# Tuning a minibinder against a helix-turn-helix protein

The surface covered by this minibinder ran from a set of strands, across a short helix, to a helical stretch near the target's C-terminus, mixing exposed hydrophobic side chains with charged ones. The target was a protein from a protein/DNA complex, described as having catalytic and helix-turn-helix motifs.

Target sequence: MKKKKKKEPPLKTNKYRGEKWFPLLGHEKMYEISDYGRLKQIRTSSGQLIKIIQKGIKLKRNGRKELIVNVVSPKTGIANYVPLRFLMEMQFFDRQYVKPIDGDYTNLKLSNLVLVKIKKRTAIAKELL

Starting binder, 82 residues: DDDDDDDALFGGLPPPARRLLRRLARELGLPSGPLSAREAMRLAVRAVKAARREGIDVLQVLAFAENQGLNPWEVLEVAEAQ

Modelled complex:
């Protein structure tokens, strides 16, 4: 039974070859995010892995699935769900929209994401800038 | 605070983000019903700035903006420029 392996325990299961981890922007003391679209919680004092954050699924109105993750605010201690796509966009794409190459919005590996060209500011944004 | 108004505008948001947005909507004198794109943008930009000061996670405000049909990254850009 213990040798039956679909999935390593979270503390030992960094099974993706070549996966790289980065301090999560804005939450660097508590989280790291990977180029495979994974989020892990770390112990602030040591950087030690506490757990891999489980992804939730939110069904959008158009039938598209979006991954959400529960992130604790470092200032309030309150946990909030955020789209994992937003974290990837902020971390790796300079706060720009991405789309999946394979069309699967639950596959957020960096290699599966490309920028969406957003060329025009809305009139409202231009007025406020 | 009417239940229907919360569901119409701010439903689905965590309580801290919902309270922030409701407070700012009141301060801006916004209607209790649906917001125009201009009204939603002004609220969202102000909410990003307030969320940073008050330690509320900005991503929840950006999620609200997206639900209103705004580009959340434009909201963030405007808030940072001001």
């Amino acid at each position: 039974m213990k040798k039956k392996k679909k999935k390593e325990p979270p503390l030992k299961t960094n099974k993706y070859r070549g996966e790289k981890w980065f301090p999560l922007l804005g939450h660097e003391k508590m989280y790291e995010i990977s180029d495979y679209g994974r989020l892990k919680q770390i112990r602030t004092s040591s950087g030690q892995l506490i757990k891999i954050i489980q992804k939730g699924i939110k069904l959008k109105r158009n039938g598209r699935k979006e991954l959400i993750v529960n992130v604790v605010s470092p200032k309030t201690g309150i946990a909030n769900y955020v789209p994992l796509r937003f974290l990837m966009e902020m971390q790796f794409f300079d706060r720009q929209y991405v789309k999946p190459i394979d069309g699967d919005y639950t596959n957020l590996k960096l290699s599966n994401l490309v920028l969406v060209k957003i060329k025009k500011r809305t009139a409202i944004a231009k007025e406020l800038l | 605070d009417d239940d229907d108004d919360d569901d119409a505008l701010f439903g689905g948001l965590p309580p801290p983000a919902r309270r922030l947005l409701r407070r700012l909507a009141r301060e801006l004198g916004l209607p209790s019903g649906p917001l125009s794109a201009r009204e939603a943008m002004r609220l969202a930009v102000r909410a990003v700035k307030a969320a940073r000061r008050e330690g509320i996670d900005v991503l929840q405000v950006l999620a609200f903006a997206e639900n209103q049909g705004l580009n959340p990254w434009e909201v963030l850009e405007v808030a940072e420029a001001q």

All structures and effects on binding here were computed from models, and none was measured. Each variant was built on the best design so far, called the reference, and compared with it.

## p.Glu66Ile

Binder Glu66, in helix 3, formed a salt bridge with target Arg85 and lay against Phe86. Isoleucine was computed to be strongly unfavorable. No reliable binding arrangement emerged, suggesting that a hydrophobic side chain could not replace the charge pairing.

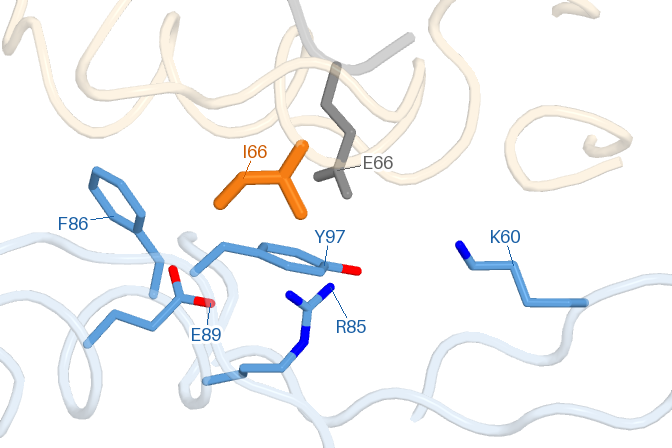
The p.Glu66Ile site, with the old side chain gray, the new one orange, and target residues including Arg85 and Phe86 blue. These views use one predicted model apiece and draw its polar contacts as dashes; some don't hold up in repeat predictions, and the text doesn't count them.

## p.Glu66Asp

Aspartate shortened the same side chain while keeping its charge. This was computed to be favorable and became the reference. Asp66 retained target Arg85 and Phe86 and added a salt bridge to Lys60, which may have outweighed repulsion from the target's own nearby Glu66.

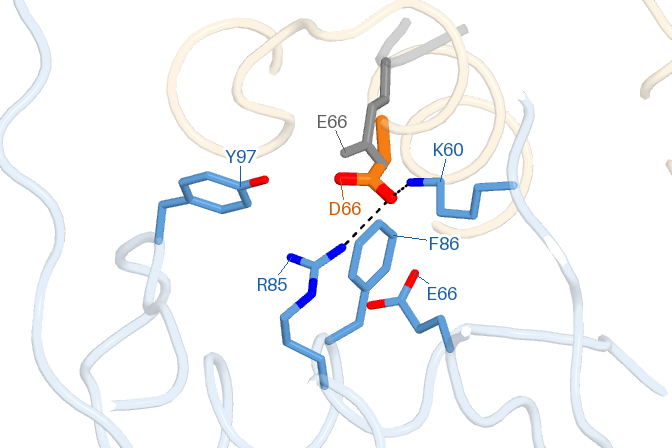
Binder p.Glu66Asp beside target Lys60, Glu66, Arg85 and Phe86.

## p.Ala8Leu and p.Asp57Glu

In the binder's loops, Ala8 had no steady partner, while Asp57 hydrogen-bonded to target Ser73 and Asn80. The pair of mutations was computed to be neutral and was not kept. Leu8 only grazed target Arg61, and Glu57 still bonded to Ser73 while resting against Asn80. Binder Gln60 picked up a hydrogen bond to Asn80, perhaps compensating.

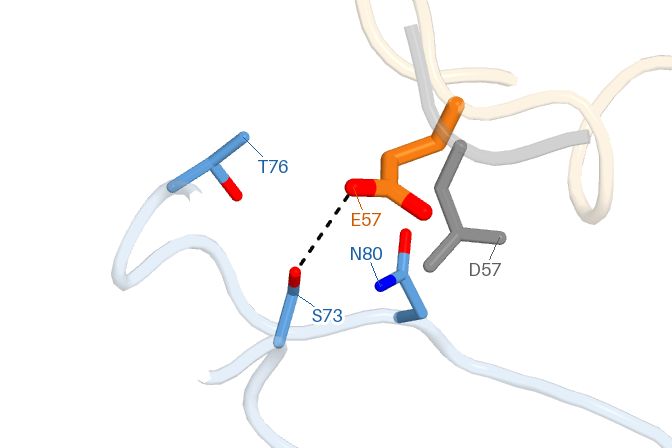
Binder p.Asp57Glu with target Ser73, Thr76 and Asn80.

## p.Trp73Val

Trp73, in binder helix 4, nestled among target Phe86, Glu89, Met90, Arg95, Gln96 and Tyr97, hydrogen-bonding to Glu89. Valine was computed to be highly unfavorable. The binder could not be placed with confidence, probably because a small side chain could neither span this patch nor donate that bond.

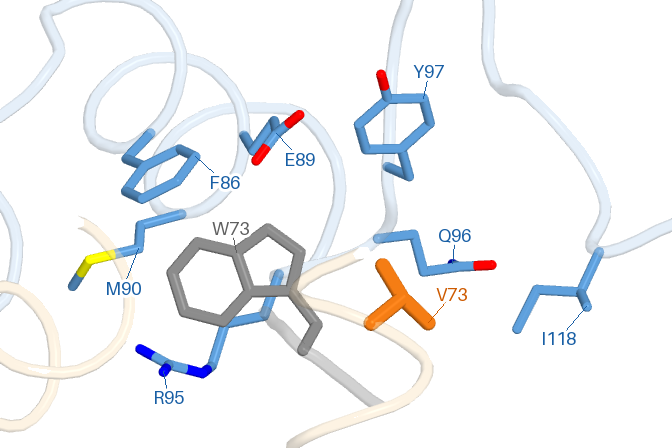
Binder p.Trp73Val amid target Phe86, Glu89, Met90 and Tyr97.

## p.Leu59Tyr

Binder Leu59, in helix 3, touched target Val82. The change to tyrosine was computed to be unfavorable. Tyr59 also reached target Met90, and binder Asn67 gained a hydrogen bond to target Lys60, so the contacts did not explain the setback.

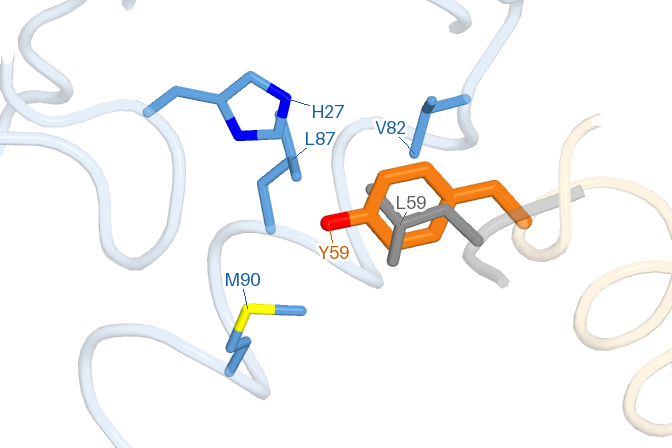
Binder p.Leu59Tyr near target His27, Val82, Leu87 and Met90.

## p.Leu59Ile and p.Glu74Ile

This variant changed both Leu59, next to target Val82, and helix 4's Glu74, which hydrogen-bonded to target Thr122 and touched Ala125. It was computed to be favorable, and both mutations entered the reference.

Ile59 added contact with target Phe86, while Ile74 leaned on Arg121. Binder Arg38 traded its salt bridge with target Glu127 for contact with Leu128, and binder Met41 and Gln82 lost contacts. Better nonpolar packing may have offset the lost polar bonds, but this comparison could not divide the credit.

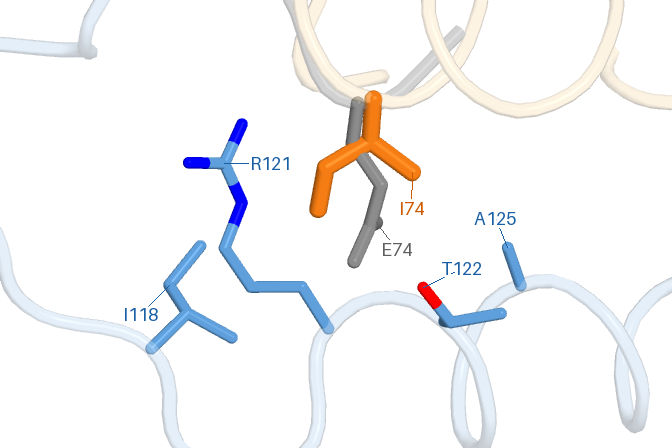
Binder p.Glu74Ile with target Ile118, Arg121, Thr122 and Ala125.

## p.Asp57Asn

Asparagine removed the charge from binder Asp57, the partner of target Ser73 and Asn80. Despite the similar shape, it was computed to be very unfavorable. Asn57 bonded only to Asn80, and binder Arg38 and Met41 lost touch with target Leu128. A carboxylate was plausibly the better acceptor for the serine hydroxyl.

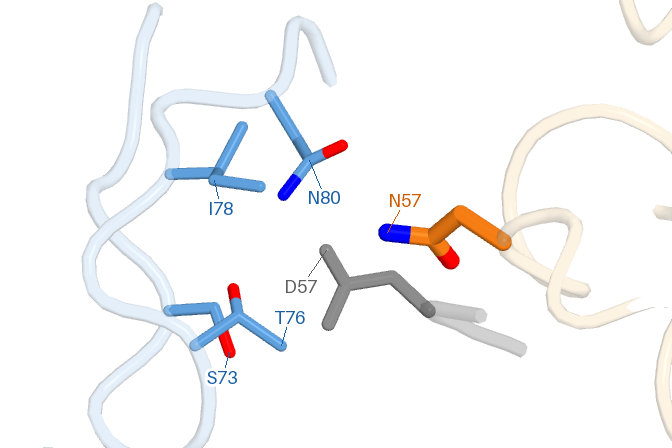
Binder p.Asp57Asn beside target Ser73, Thr76, Ile78 and Asn80.

## p.Ile59Val and p.Asn67Gln

In binder helix 3, Ile59 sat against target Val82 and Phe86, while Asn67 skimmed target Lys58, Lys60 and Arg61. Together the mutations were computed to be strongly unfavorable. Val59 touched Asn80 and Phe86 but left Val82, and Gln67 merely brushed Lys58. Losing Val82 may have mattered, though neither mutation was tested alone.

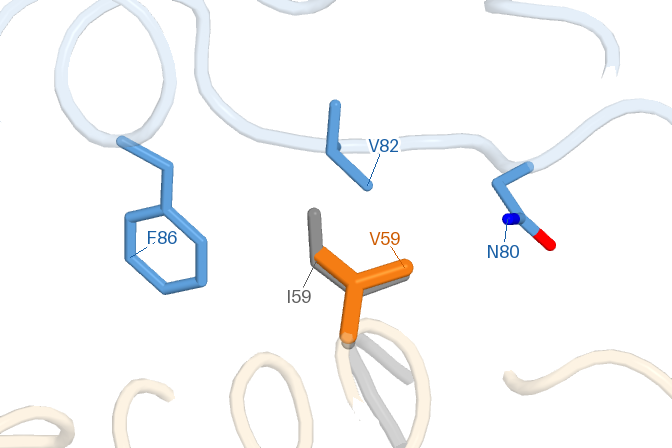
Binder p.Ile59Val with target Asn80, Val82 and Phe86.

## p.Asp57His

Histidine put a ring where binder Asp57 bonded to target Ser73 and Asn80. The computed effect was highly unfavorable. No dependable complex was obtained, consistent with a need for the carboxylate, although the added bulk could also have hurt.

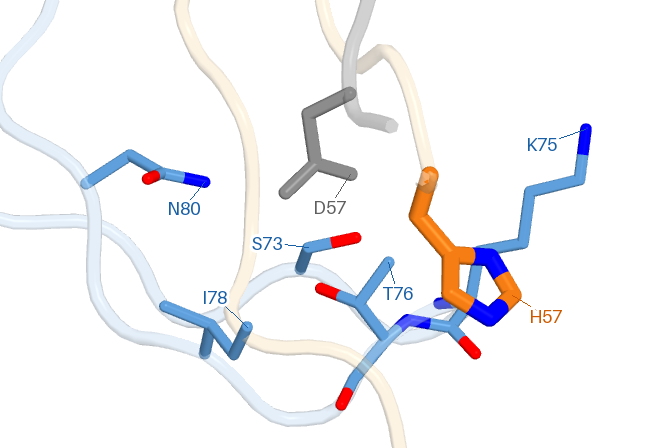
Binder p.Asp57His laid onto the earlier design's pose, near target Ser73, Lys75, Thr76 and Asn80.

## p.Leu76Ile

Leu76, in binder helix 4, made only glancing contact with target Arg95. Its isomer isoleucine was computed to be very unfavorable, leaving the binder's placement uncertain. So light a contact did not explain this; branching near the backbone might have disturbed the helix.

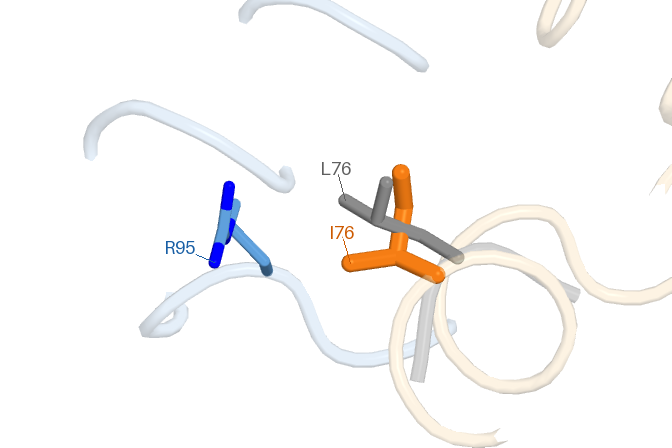
Binder p.Leu76Ile next to target Arg95.

## p.Ile74Gln

Binder Ile74 rested on target Arg121. Glutamine there was computed to be unfavorable. It kept Arg121, reached Ala125 and restored the hydrogen bonds to target Thr122, while binder Arg38 regained its salt bridge to target Glu127. These polar contacts perhaps did not repay the cost of shedding water.

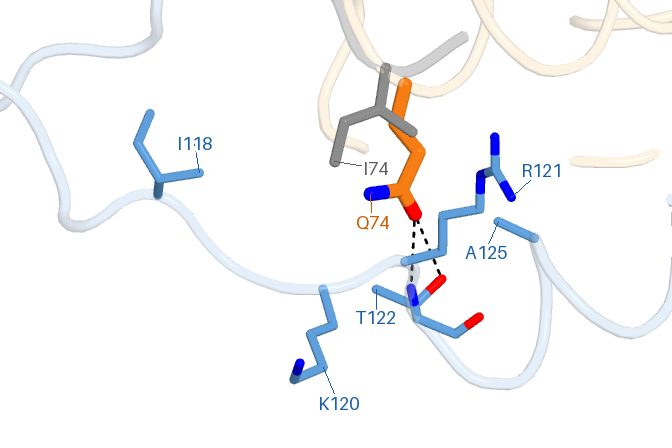
Binder p.Ile74Gln with target Arg121, Thr122 and Ala125.

## p.Ile74Trp

Next, a large aromatic replaced that isoleucine beside target Arg121. It too was computed to be unfavorable. Trp74 contacted target Lys119 instead, and binder Arg38 and Val78 lost target Leu128 and Leu129, respectively. The ring was probably too bulky to preserve the local fit.

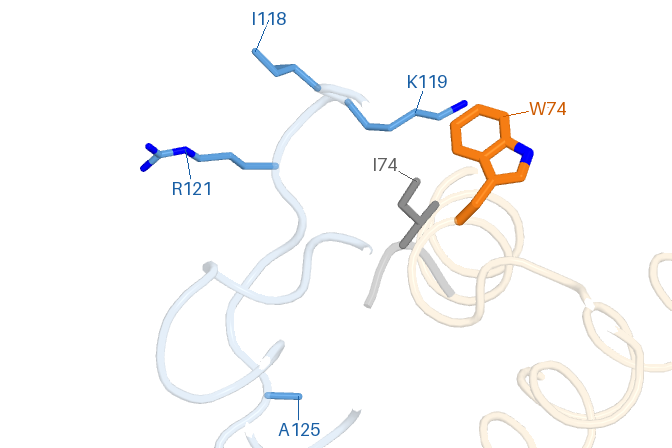
Binder p.Ile74Trp near target Ile118, Lys119, Arg121 and Ala125.

## p.Trp73Thr

Binder Trp73 still covered the patch around target Phe86 and Met90 and bonded to Glu89. Threonine was computed to be strongly unfavorable. As with valine, no trustworthy arrangement resulted, suggesting that a small side chain, polar or not, could not stand in for the indole.

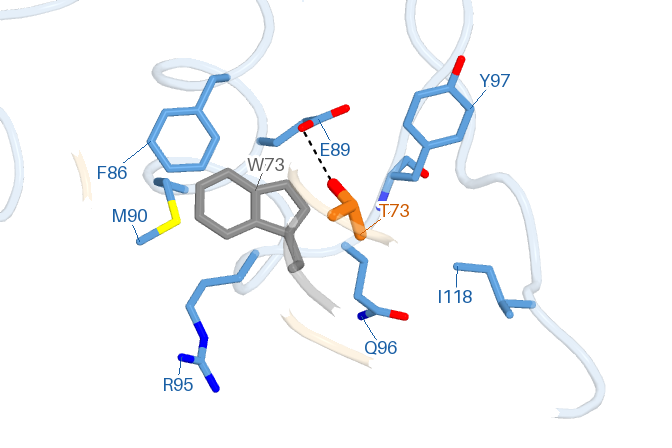
Binder p.Trp73Thr amid target Phe86, Glu89, Met90 and Arg95.

## p.Asp66Glu and p.Ile74Glu

The starting glutamates returned in place of binder Asp66, paired with target Lys60 and Arg85, and Ile74, against target Arg121. The combination was computed to be very unfavorable.

Binder Glu66 bridged to target Arg61, Arg64 and Arg85 but lost Lys60, Glu74 regained target Thr122, and binder Ile59 slipped off Phe86. The result agreed with earlier preferences at both positions without showing which mutation cost more.

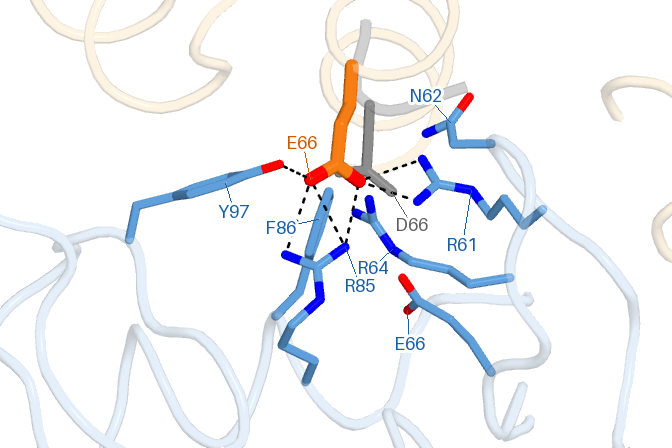
Binder p.Asp66Glu with target Arg61, Arg64, Arg85 and Tyr97.

## p.Pro14Asn

Pro14, in a binder loop, lightly brushed target Asn80. Asparagine was computed to be strongly favorable and joined the reference. Asn14 lay against target Ile78 and Tyr81 and hydrogen-bonded to Asn80 and the Ala79 backbone. Its amide, together with release from proline's rigid ring, likely let the loop engage this strand.

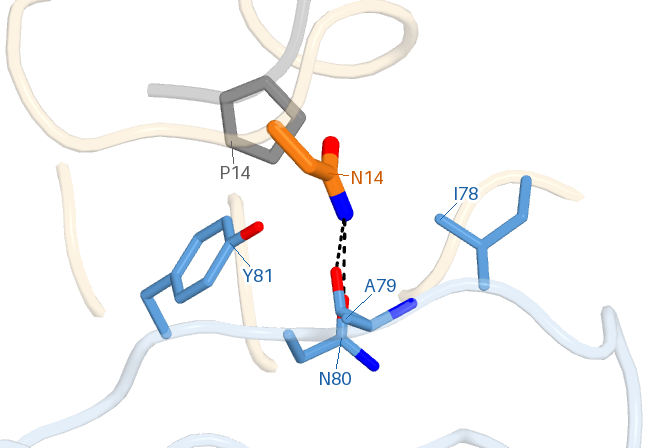
Binder p.Pro14Asn alongside target Ile78, Ala79, Asn80 and Tyr81.

## p.Gln60Asn and p.Glu77Trp

Gln60, in binder helix 3, touched target Asn80 and hydrogen-bonded to the Tyr81 backbone, while helix 4's Glu77 formed a salt bridge with target Arg121. This variant was computed to be unfavorable. Asn60 bonded to Asn80 instead, Trp77 found no lasting partner, and binder Asn14 lost its packing. Either mutation could have been responsible.

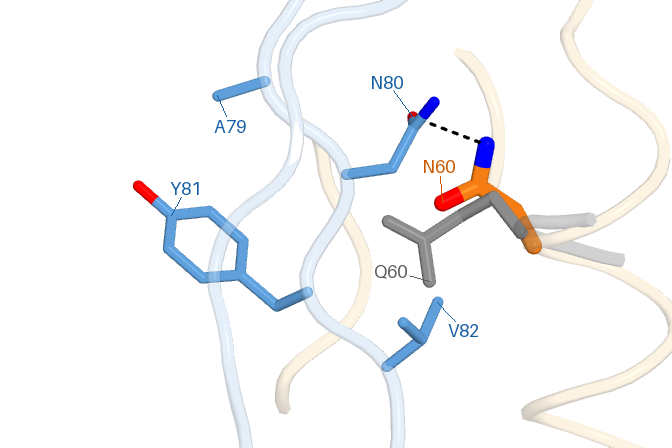
Binder p.Gln60Asn with target Ala79, Asn80, Tyr81 and Val82.

## p.Gln60Asp

Binder Gln60, the link to target Tyr81's backbone, was then changed alone. Aspartate was computed to be highly unfavorable. Asp60 bonded to target Asn80, and binder Asn14 lost target Ile78, Ala79 and Tyr81, although new hydrogen bonds appeared elsewhere. Like asparagine, aspartate seemed too short to reach the Tyr81 backbone.

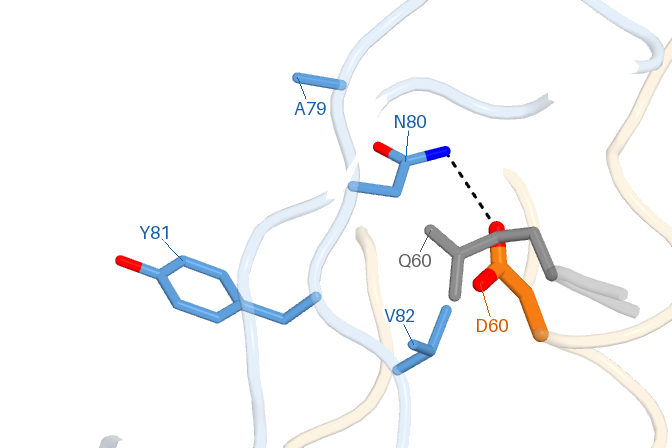
Binder p.Gln60Asp beside target Ala79, Asn80, Tyr81 and Val82.

## p.Leu62Val

Leu62, in binder helix 3, leaned on target Phe86. The computed effect of valine was strongly unfavorable. Val62 still touched Phe86, but binder Asn14 lost target Ala79 and Tyr81, and Asp57 lost target Ser73. The shorter, beta-branched side chain may have shifted how the binder sat.

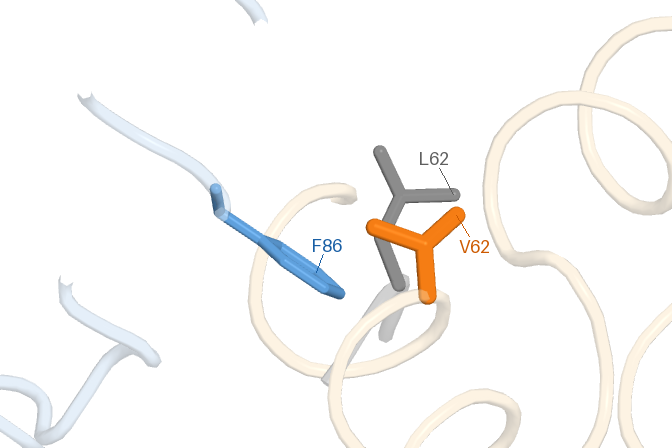
Binder p.Leu62Val against target Phe86.

## What this target wants from a binder

The best design carried p.Pro14Asn, p.Leu59Ile, p.Glu66Asp and p.Glu74Ile, and was computed to be far more favorable than the start, with a confidently predicted interface.

Final sequence: DDDDDDDALFGGLNPPARRLLRRLARELGLPSGPLSAREAMRLAVRAVKAARREGIDVIQVLAFADNQGLNPWIVLEVAEAQ

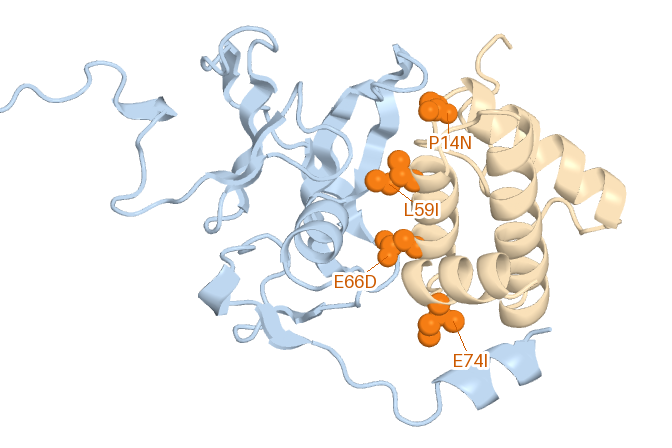
The final complex, with the target pale blue, the binder pale orange and side chains that differ from the start as orange spheres.

The predictions favored a hydrophobic center around target Phe86: the large ring of binder Trp73, which also bonded to target Glu89, supported by Leu62 and Ile59. Beside it, they favored a short acid at binder position 66, pairing with target Lys60 and Arg85.

Along the target's strands, they favored polar groups of suitable reach and charge: asparagine at binder position 14, a carboxylate at 57 and glutamine at 60. Near target Arg121, isoleucine at binder position 74 was preferred to polar glutamine or bulky tryptophan.

The predictions argued against shrinking binder residues 60, 62 or 73, removing the charge at 57 or 66, placing tyrosine at 59, or exchanging Leu76 for isoleucine. Extra contacts alone were a poor guide, since several variants gained hydrogen bonds or salt bridges and were still computed to be unfavorable.